# Minibinder design against 6-carboxytetrahydropterin synthase

This site on 6-carboxytetrahydropterin synthase mixes hydrophobic side chains with acidic and polar ones. A binder has to cover the greasy parts while leaving the polar groups access to water or a hydrogen-bonding partner. All structures and binding effects here were computed, not measured.

Target sequence: MYQIETTISFEAAHRLYGIDTYSKECSDSIHGHSYKVTVYLSRSETTKSGMVIDFKYIKKIIKETIENKYDHSLILRDIDPLVSAIQTFAPEQKLNVVSDSPTAEWMAWTFYYELFHEIKKIDEWVDIVMVSVQETENNIATYFEGEY

Starting 72-residue binder: MILLDALGRNRRLFPLPKTGALIFVTETGELRLVRHDGSARKLSPEEEARVRAEHPEIAAEIEAVKAEEAAQ

The predicted pose of the binder on its target:
Amino acid sequence: MYQIETTISFEAAHRLYGIDTYSKECSDSIHGHSYKVTVYLSRSETTKSGMVIDFKYIKKIIKETIENKYDHSLILRDIDPLVSAIQTFAPEQKLNVVSDSPTAEWMAWTFYYELFHEIKKIDEWVDIVMVSVQETENNIATYFEGEY
Amino acid sequence: MILLDALGRNRRLFPLPKTGALIFVTETGELRLVRHDGSARKLSPEEEARVRAEHPEIAAEIEAVKAEEAAQ
């Protein structure tokens, strides 16, 4: 069993609109982060070239799947009243409307499955082990499939 | 500033750092205030004057938009 990891980054803004209001600033105000996304991949046996997957190749796929969609965008939950305000007054703003609170945990879970679908198309022998989303220097959320 | 970079430096969208409210500069250089509840209104002339005085970057964009409008 061999495992590799690689990291991409993107810039995005969000707010955590809803009932979880441990800070009004987090729930009421839009704020931005420099996100770092680390993807962990495994393979039972390396290829003839001795790799799990080529680092440049997988990084390109990760960038196309995650960075192209979320980079330099505003991420808002679908029930957030700012969604319609942005669509009305700033339609040129790159906007990602999502079905749950756009937390680092939600991103880790979401990016895991978005990448899972893309990697499955390319190489069925490469497994995604987990995704980590670093929101600040000290705050990291990680998703891996666990037992229910 | 990380927030402006994160939004892709949208020339018409300005988050106000002290209050967290949003200012939109329209295609004609008019200002709209969007509150946290998603409600929007026009600024009064007095409010616009205060925003322009306190935020030179917004004032500059209003002038740029009006100049572009006049050139068309």

Every mutation was in the binder, and each variant was compared with the parent sequence, the best design up to that point.

## Around target Gln93 and Phe89

The thing to know about Arg11Lys/Leu13Ile is that it strengthened the predicted interaction. Neither side chain at loop position 11 made steady contact. On the first strand, Leu13 had rested against target Gln93, and Ile13 also reached target Ala90. Elsewhere, binder Asn10 gained a hydrogen bond to target Glu92. The branched isoleucine may have fitted better, though it was not tested alone. Both mutations were kept.

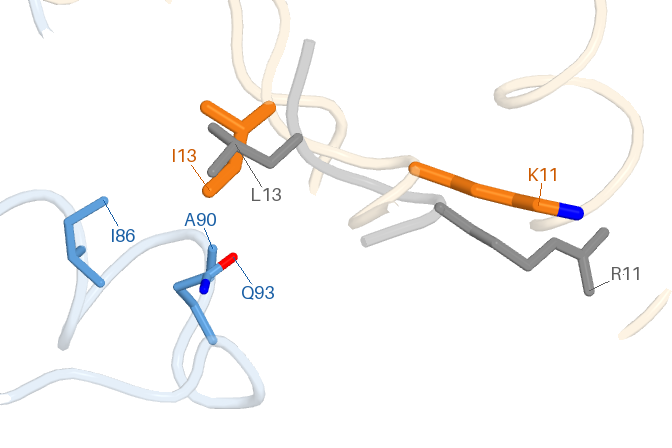
Leu13Ile and Arg11Lys near target Ile86, Ala90 and Gln93, with old side chains gray, new ones orange and target residues blue. Only one of the repeated predictions is pictured each time, with dashes for its possible hydrogen bonds; the text goes by what most predictions agree on, which may be fewer bonds.

The next change was Arg12Asn/Phe24Met/Arg35Ala, and the predicted hold was far looser. No reliable pose emerged. Both arginines had only grazed the target, whereas Phe24, on the second strand, had covered target Ile86, Phe89 and Ala90. Losing its ring from that hydrophobic patch was a plausible cause.

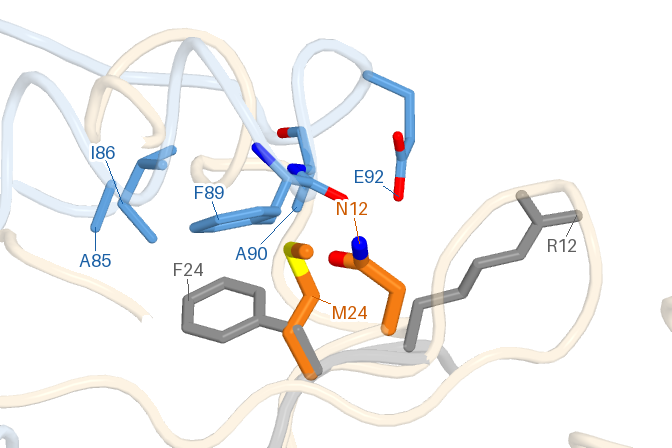
Phe24Met and Arg12Asn, overlaid on the parent pose, near target Ile86, Phe89 and Glu92.

For Asp5Thr/Ile13Phe, computed binding showed a large loss relative to the parent sequence. Thr5 kept the backbone hydrogen bond to target His72 and added contact with target Glu11, while Phe13 added target Ile86. However, binder Leu7 stopped packing against target Gln93, so the larger ring may have disturbed neighboring contacts.

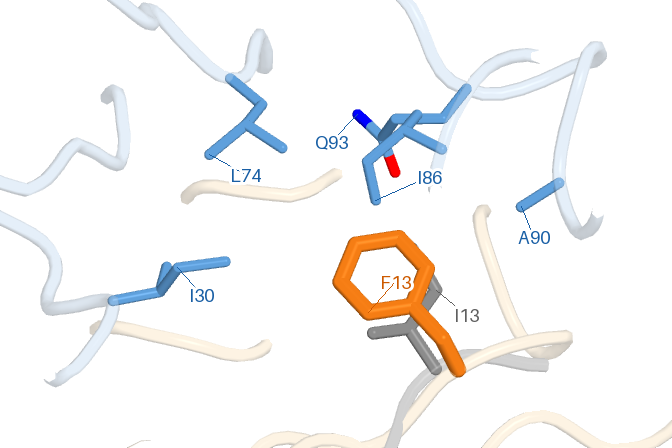
Ile13Phe near target Leu74, Ile86, Ala90 and Gln93.

## The binder's first helix

Swapping in Leu3Tyr/Asp5Asn left a much weaker predicted binder. Leu3 had lain against target Ile30 and His31, but tyrosine retained only His31. Asn5 gained a hydrogen bond to target Glu11, which perhaps could not repay the lost hydrophobic contact.

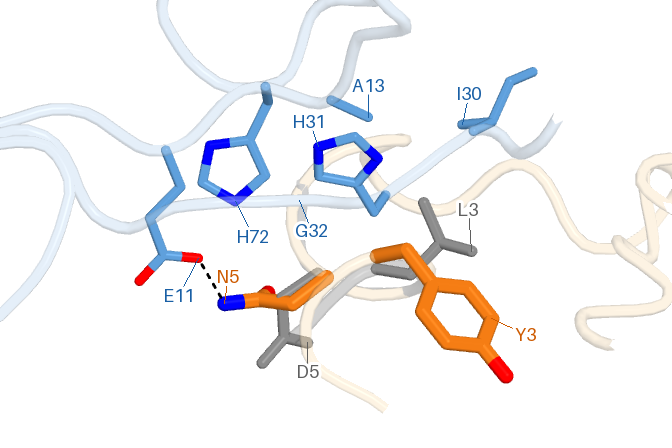
Leu3Tyr and Asp5Asn near target Glu11, Ile30, His31 and His72.

As a result of Leu7Val/Val25Leu, predicted affinity decreased sharply. Leu7 had nestled against target Ala13, Leu74 and Gln93, with a backbone hydrogen bond to Gln93. Valine, apparently too short, only skimmed the surface. Position 25 remained marginal beside target Phe89.

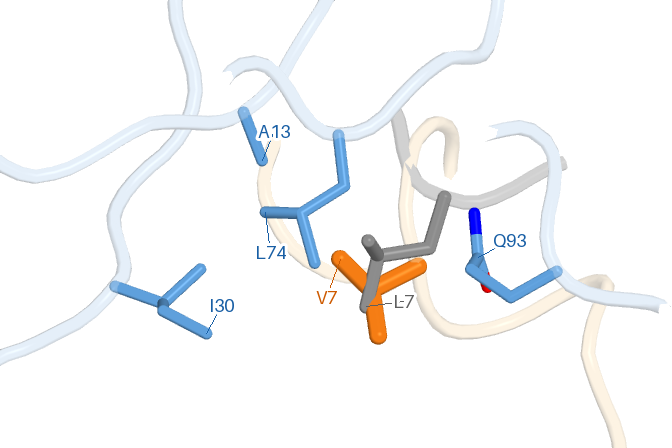
Leu7Val near target Ala13, Ile30, Leu74 and Gln93.

Following Leu7Ala/Ile13Tyr, the binder was predicted to bind far more weakly. Its placement became uncertain. Alanine removed most of the side chain that had met target Leu74, and tyrosine put a bulky ring where isoleucine had met target Ala90 and Gln93. Either could have been responsible.

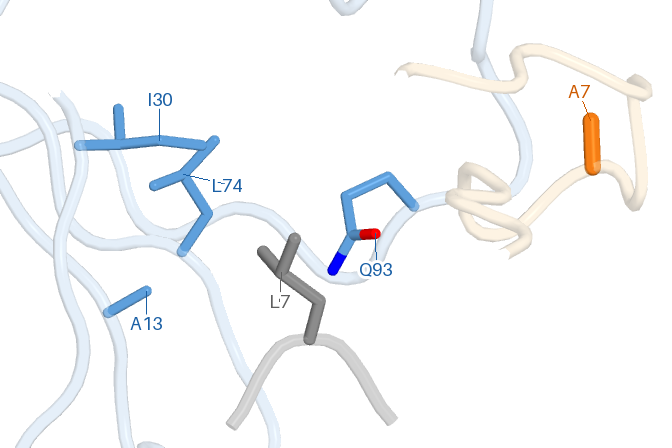
Leu7Ala, overlaid on the parent pose, near target Ala13, Leu74 and Gln93.

The thing to know about Ile2Tyr/Ala6Thr/Leu7Met is that it weakened the modelled interaction. Met7 preserved leucine's contacts, but Tyr2 lost isoleucine's packing against target Gly32 and His33. Thr6 gave up target Ala13 and a backbone hydrogen bond with target Ser73, suggesting little room where the helix met the surface.

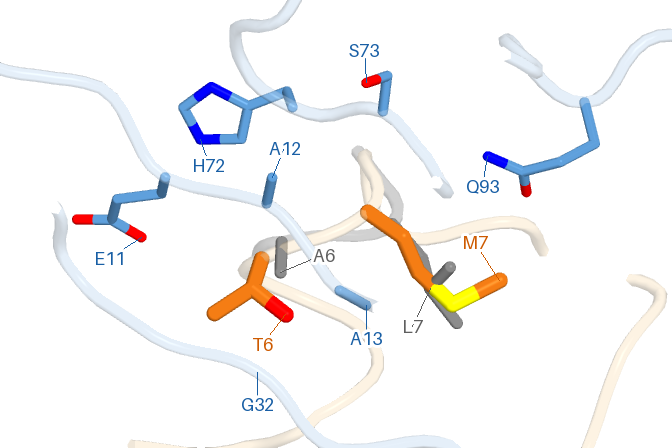
Ala6Thr and Leu7Met near target Ala12, Ala13, Ser73 and Gln93.

With the change to Ala6Leu/Glu27Ser, the predicted hold was looser. Like threonine, Leu6 reached target Gly32 but lost Ala13 and the Ser73 bond, again suggesting crowding. Loop position 27 stayed peripheral, and binder Asn10 lost its hydrogen bonds to target Glu92 and Gln93.

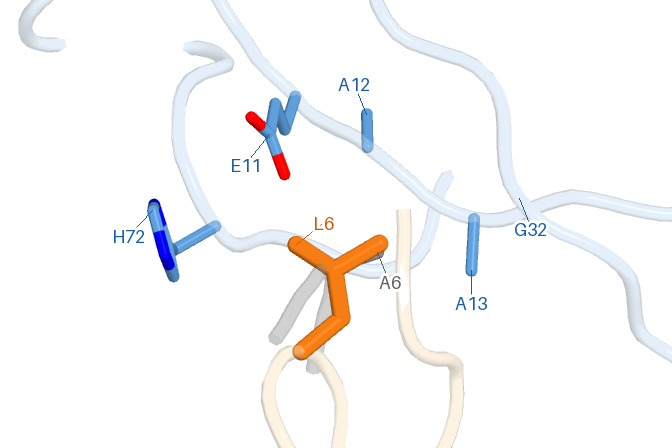
Ala6Leu near target Glu11, Ala12, Ala13 and Gly32.

## The loop beside target Glu92

For Ile2Thr/Arg12Tyr/Arg32Tyr, computed binding showed a gain over the parent sequence. Arg12 had only brushed target Glu92. Tyr12 packed against target Glu92 and Gln93, hydrogen-bonding to the former and, through backbone, to the latter. Its flat ring probably helped, though it was not isolated. Tyr32 kept arginine's contact with target Phe89.

Thr2 made little contact, but binder Met1 settled against target Glu11 and Gly32, forming a backbone hydrogen bond with Gly32 as Ala6 lost its bond to target Ser73. All three mutations were carried forward.

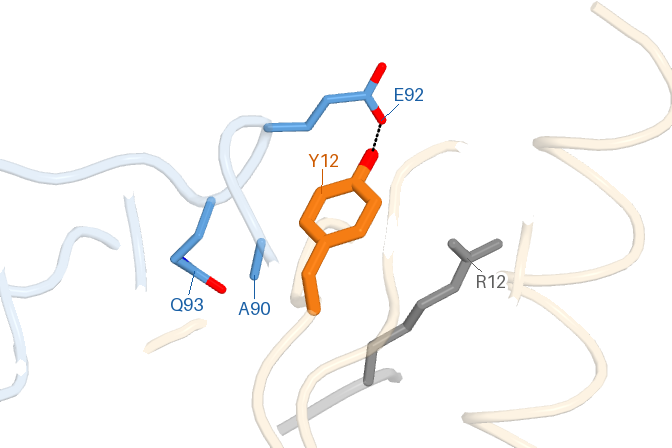
Arg12Tyr near target Ala90, Glu92 and Gln93.

Swapping in Tyr12Arg/Leu22Met left a far weaker predicted binder. Arg12 formed a salt bridge with target Glu92 but surrendered the Gln93 contacts. Met22 added target Ile30 to the Leu82 contact that leucine had made, while Met1 lost its backbone bond. An ion pair here seemed a poor substitute for ring packing.

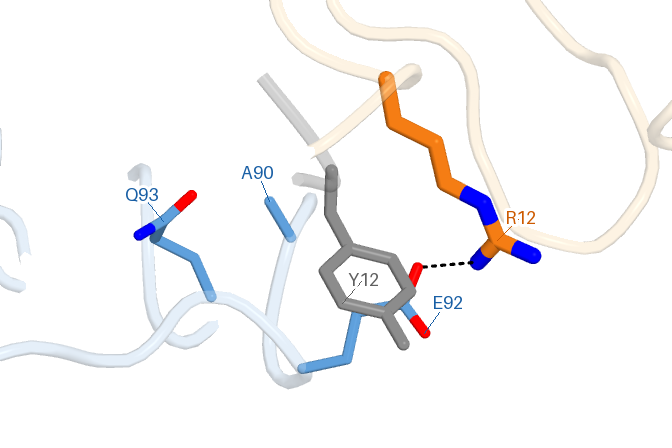
Tyr12Arg near target Ala90, Glu92 and Gln93.

As a result of Leu7Asp/Tyr12Arg, predicted affinity fell steeply. The complex had no dependable arrangement. Besides removing the ring at 12, this variant put a charge where Leu7 now packed against target Ser73 and Leu74, and burying a carboxylate is usually costly.

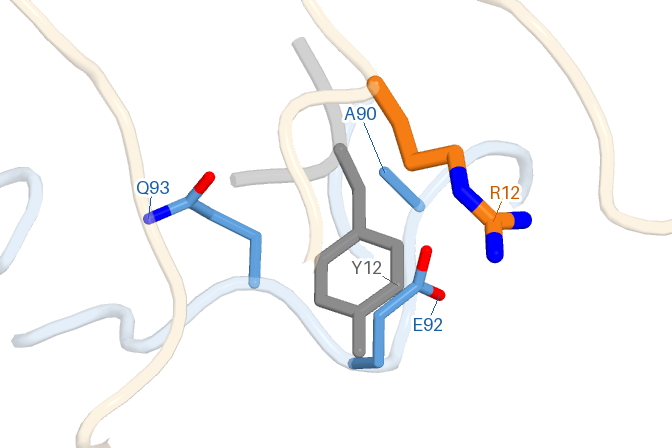
Tyr12Arg in the Leu7Asp/Tyr12Arg variant, near target Glu92 and Gln93.

## Helix, sheet and N-terminal contacts

Following Leu3Ile/Ala6Leu/Gly38Ala, the binder was expected to bind much more weakly. No convincing pose remained. Leu3 had contacted target Ile30, Ala6 had sat against target Ala12 and Ala13, and Gly38 had grazed target Pro81, Leu82 and Ala85. Added bulk at 6 was again suspect, but the other mutations could have contributed.

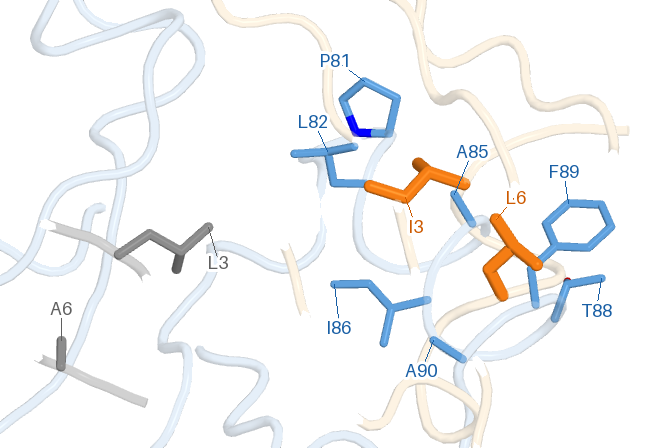
Ala6Leu and Leu3Ile, overlaid on the parent pose, with target Pro81, Leu82, Ala85 and Phe89.

The thing to know about Leu7Ala/Phe24Leu/Ala40Arg is that it greatly weakened the predicted interaction. The binder could not be placed with confidence. The mutations shrank the side chains meeting target Leu74 and the Ile86/Phe89 patch, and put a long, charged one on the fourth strand beside target Phe89. Their effects could not be separated.

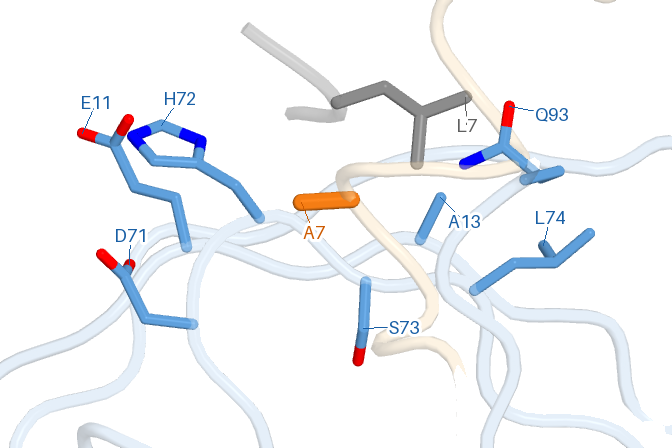
Leu7Ala, overlaid on the parent pose, near target Ser73, Leu74 and Gln93.

The next change, Arg35Trp/His36Gln/Ala40Glu, made the predicted hold far looser. It gave no trustworthy pose. Arg35 had been marginal, while His36 had touched target Asp28 and made a backbone hydrogen bond to target Arg15. Glu40 brought a charge to alanine's nonpolar contact with target Phe89, one possible cause.

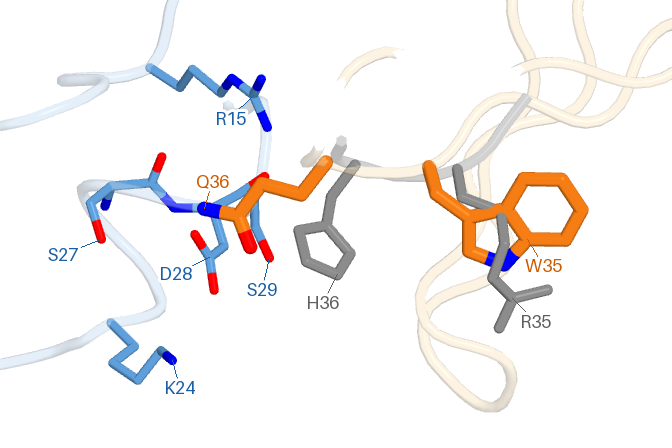
His36Gln and Arg35Trp, overlaid on the parent pose, near target Arg15 and Asp28.

For Met1Leu/Ala40Lys, computed binding fell far below that of the parent sequence. Leu1 retained target Gly32 and His33 but lost Glu11 and the backbone bond to Gly32. Lys40 touched target Ala85 as well as Phe89, yet binder Tyr12 came away from target Gln93. The longer side chain may have shifted the binder.

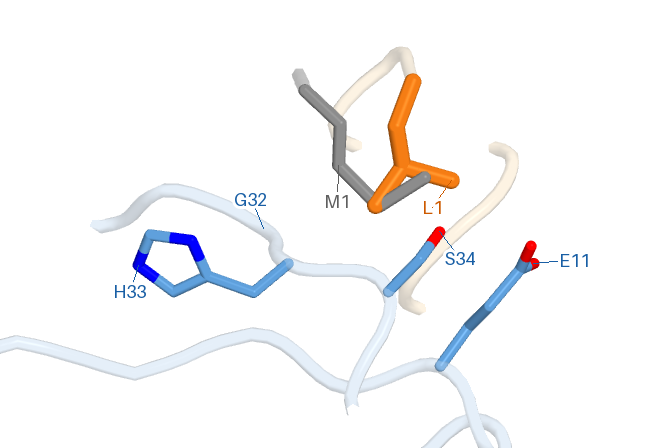
Met1Leu near target Glu11, Gly32, His33 and Ser34.

## The target's Phe89–Gln93 stretch

Swapping in Tyr12Phe/Glu69Leu left a stronger predicted binder. Phe12 lost the hydrogen bond to target Glu92 but kept the packing and the backbone bond to Gln93, so the hydroxyl appeared dispensable. On the third helix, Glu69 had made no steady contact, and Leu69 just grazed target Glu92. Binder Thr26 gained a backbone hydrogen bond with target Phe89, and binder Glu27 no longer lay close to target Glu92, probably easing repulsion. Both mutations were kept.

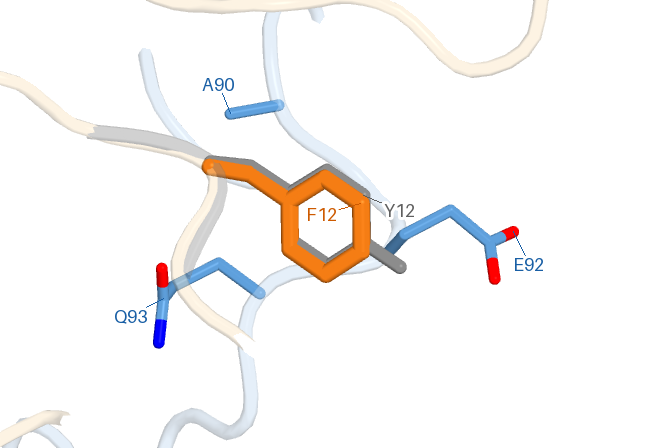
Tyr12Phe near target Ala90, Glu92 and Gln93.

As a result of Met1Arg/Leu7Ala/Ala40Ser, predicted affinity dropped heavily. The binding mode was unresolved. Met1 had lain along target Glu11, Gly32 and His33, and Ala40 against target Phe89. Both became more polar, while shortening Leu7 presumably sacrificed its packing on target Leu74.

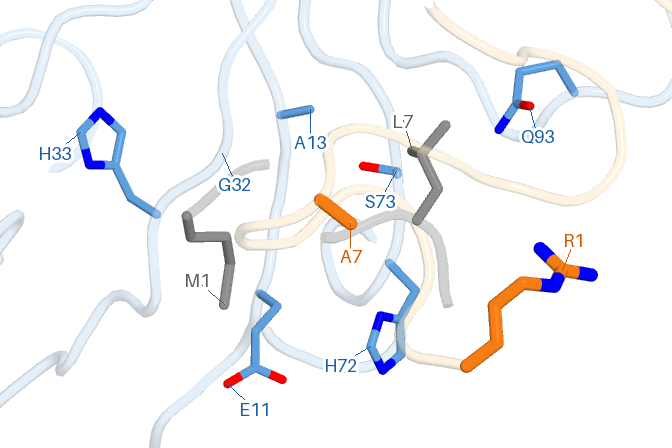
Leu7Ala and Met1Arg, overlaid on the parent pose, near target Glu11, Gly32, His33 and Ser73.

Following Ile13Ala/Glu27Ser, the binder was predicted to bind far more weakly. No credible pose was found. Ile13 had by then spanned target Ile86 and Gln93, a gap that a methyl group was unlikely to fill. Glu27 had rested on target Pro91, so its replacement may also have mattered.

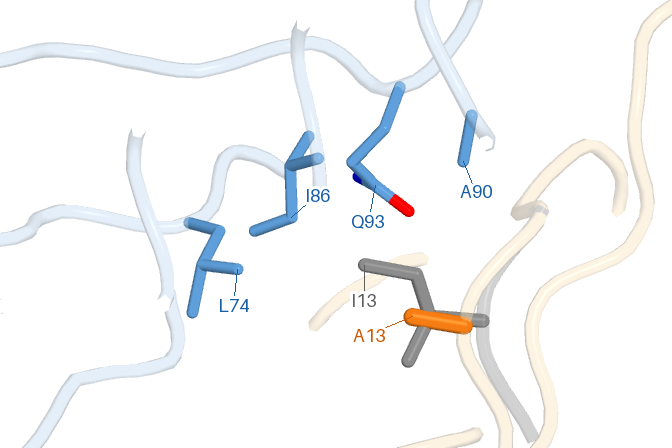
Ile13Ala, overlaid on the parent pose, near target Leu74, Ile86, Ala90 and Gln93.

## What the target wants

The best design was the Tyr12Phe/Glu69Leu variant, which also carried Ile2Thr/Arg11Lys/Leu13Ile/Arg32Tyr. It was predicted to bind far better than the start, with a confidently modelled interface.

Final sequence: MTLLDALGRNKFIFPLPKTGALIFVTETGELYLVRHDGSARKLSPEEEARVRAEHPEIAAEIEAVKAELAAQ

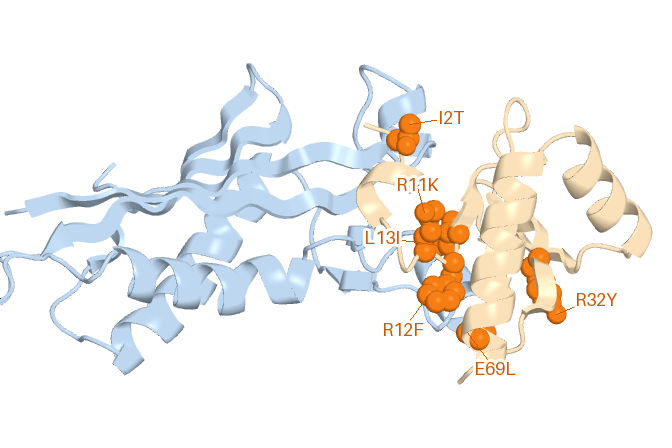
The final complex, with the target pale blue, the binder pale orange and side chains that differ from the start as orange spheres.

Because mutations came in groups, the preferences at single positions were inferred. Along the binder's N-terminus and first helix, the predictions favored Met1 against target Gly32, Leu3 on target Ile30, a small Ala6 against target Ala12 and Ala13, and Leu7 reaching target Leu74. Beside target Glu92 and Gln93 they favored an aromatic ring at 12, followed by a medium-sized, branched Ile13. Around target Phe89, they favored an aromatic Phe24 and a small, nonpolar Ala40, supported by Tyr32 and the Thr26 backbone.

The predictions argued against enlarging position 6, shortening or charging 7, returning to arginine at 12, using rings or alanine at 13, removing the ring at 24, and placing charged or polar side chains at 40. Close nonpolar fit with intact backbone hydrogen bonds generally fared better than added side-chain hydrogen bonds or salt bridges.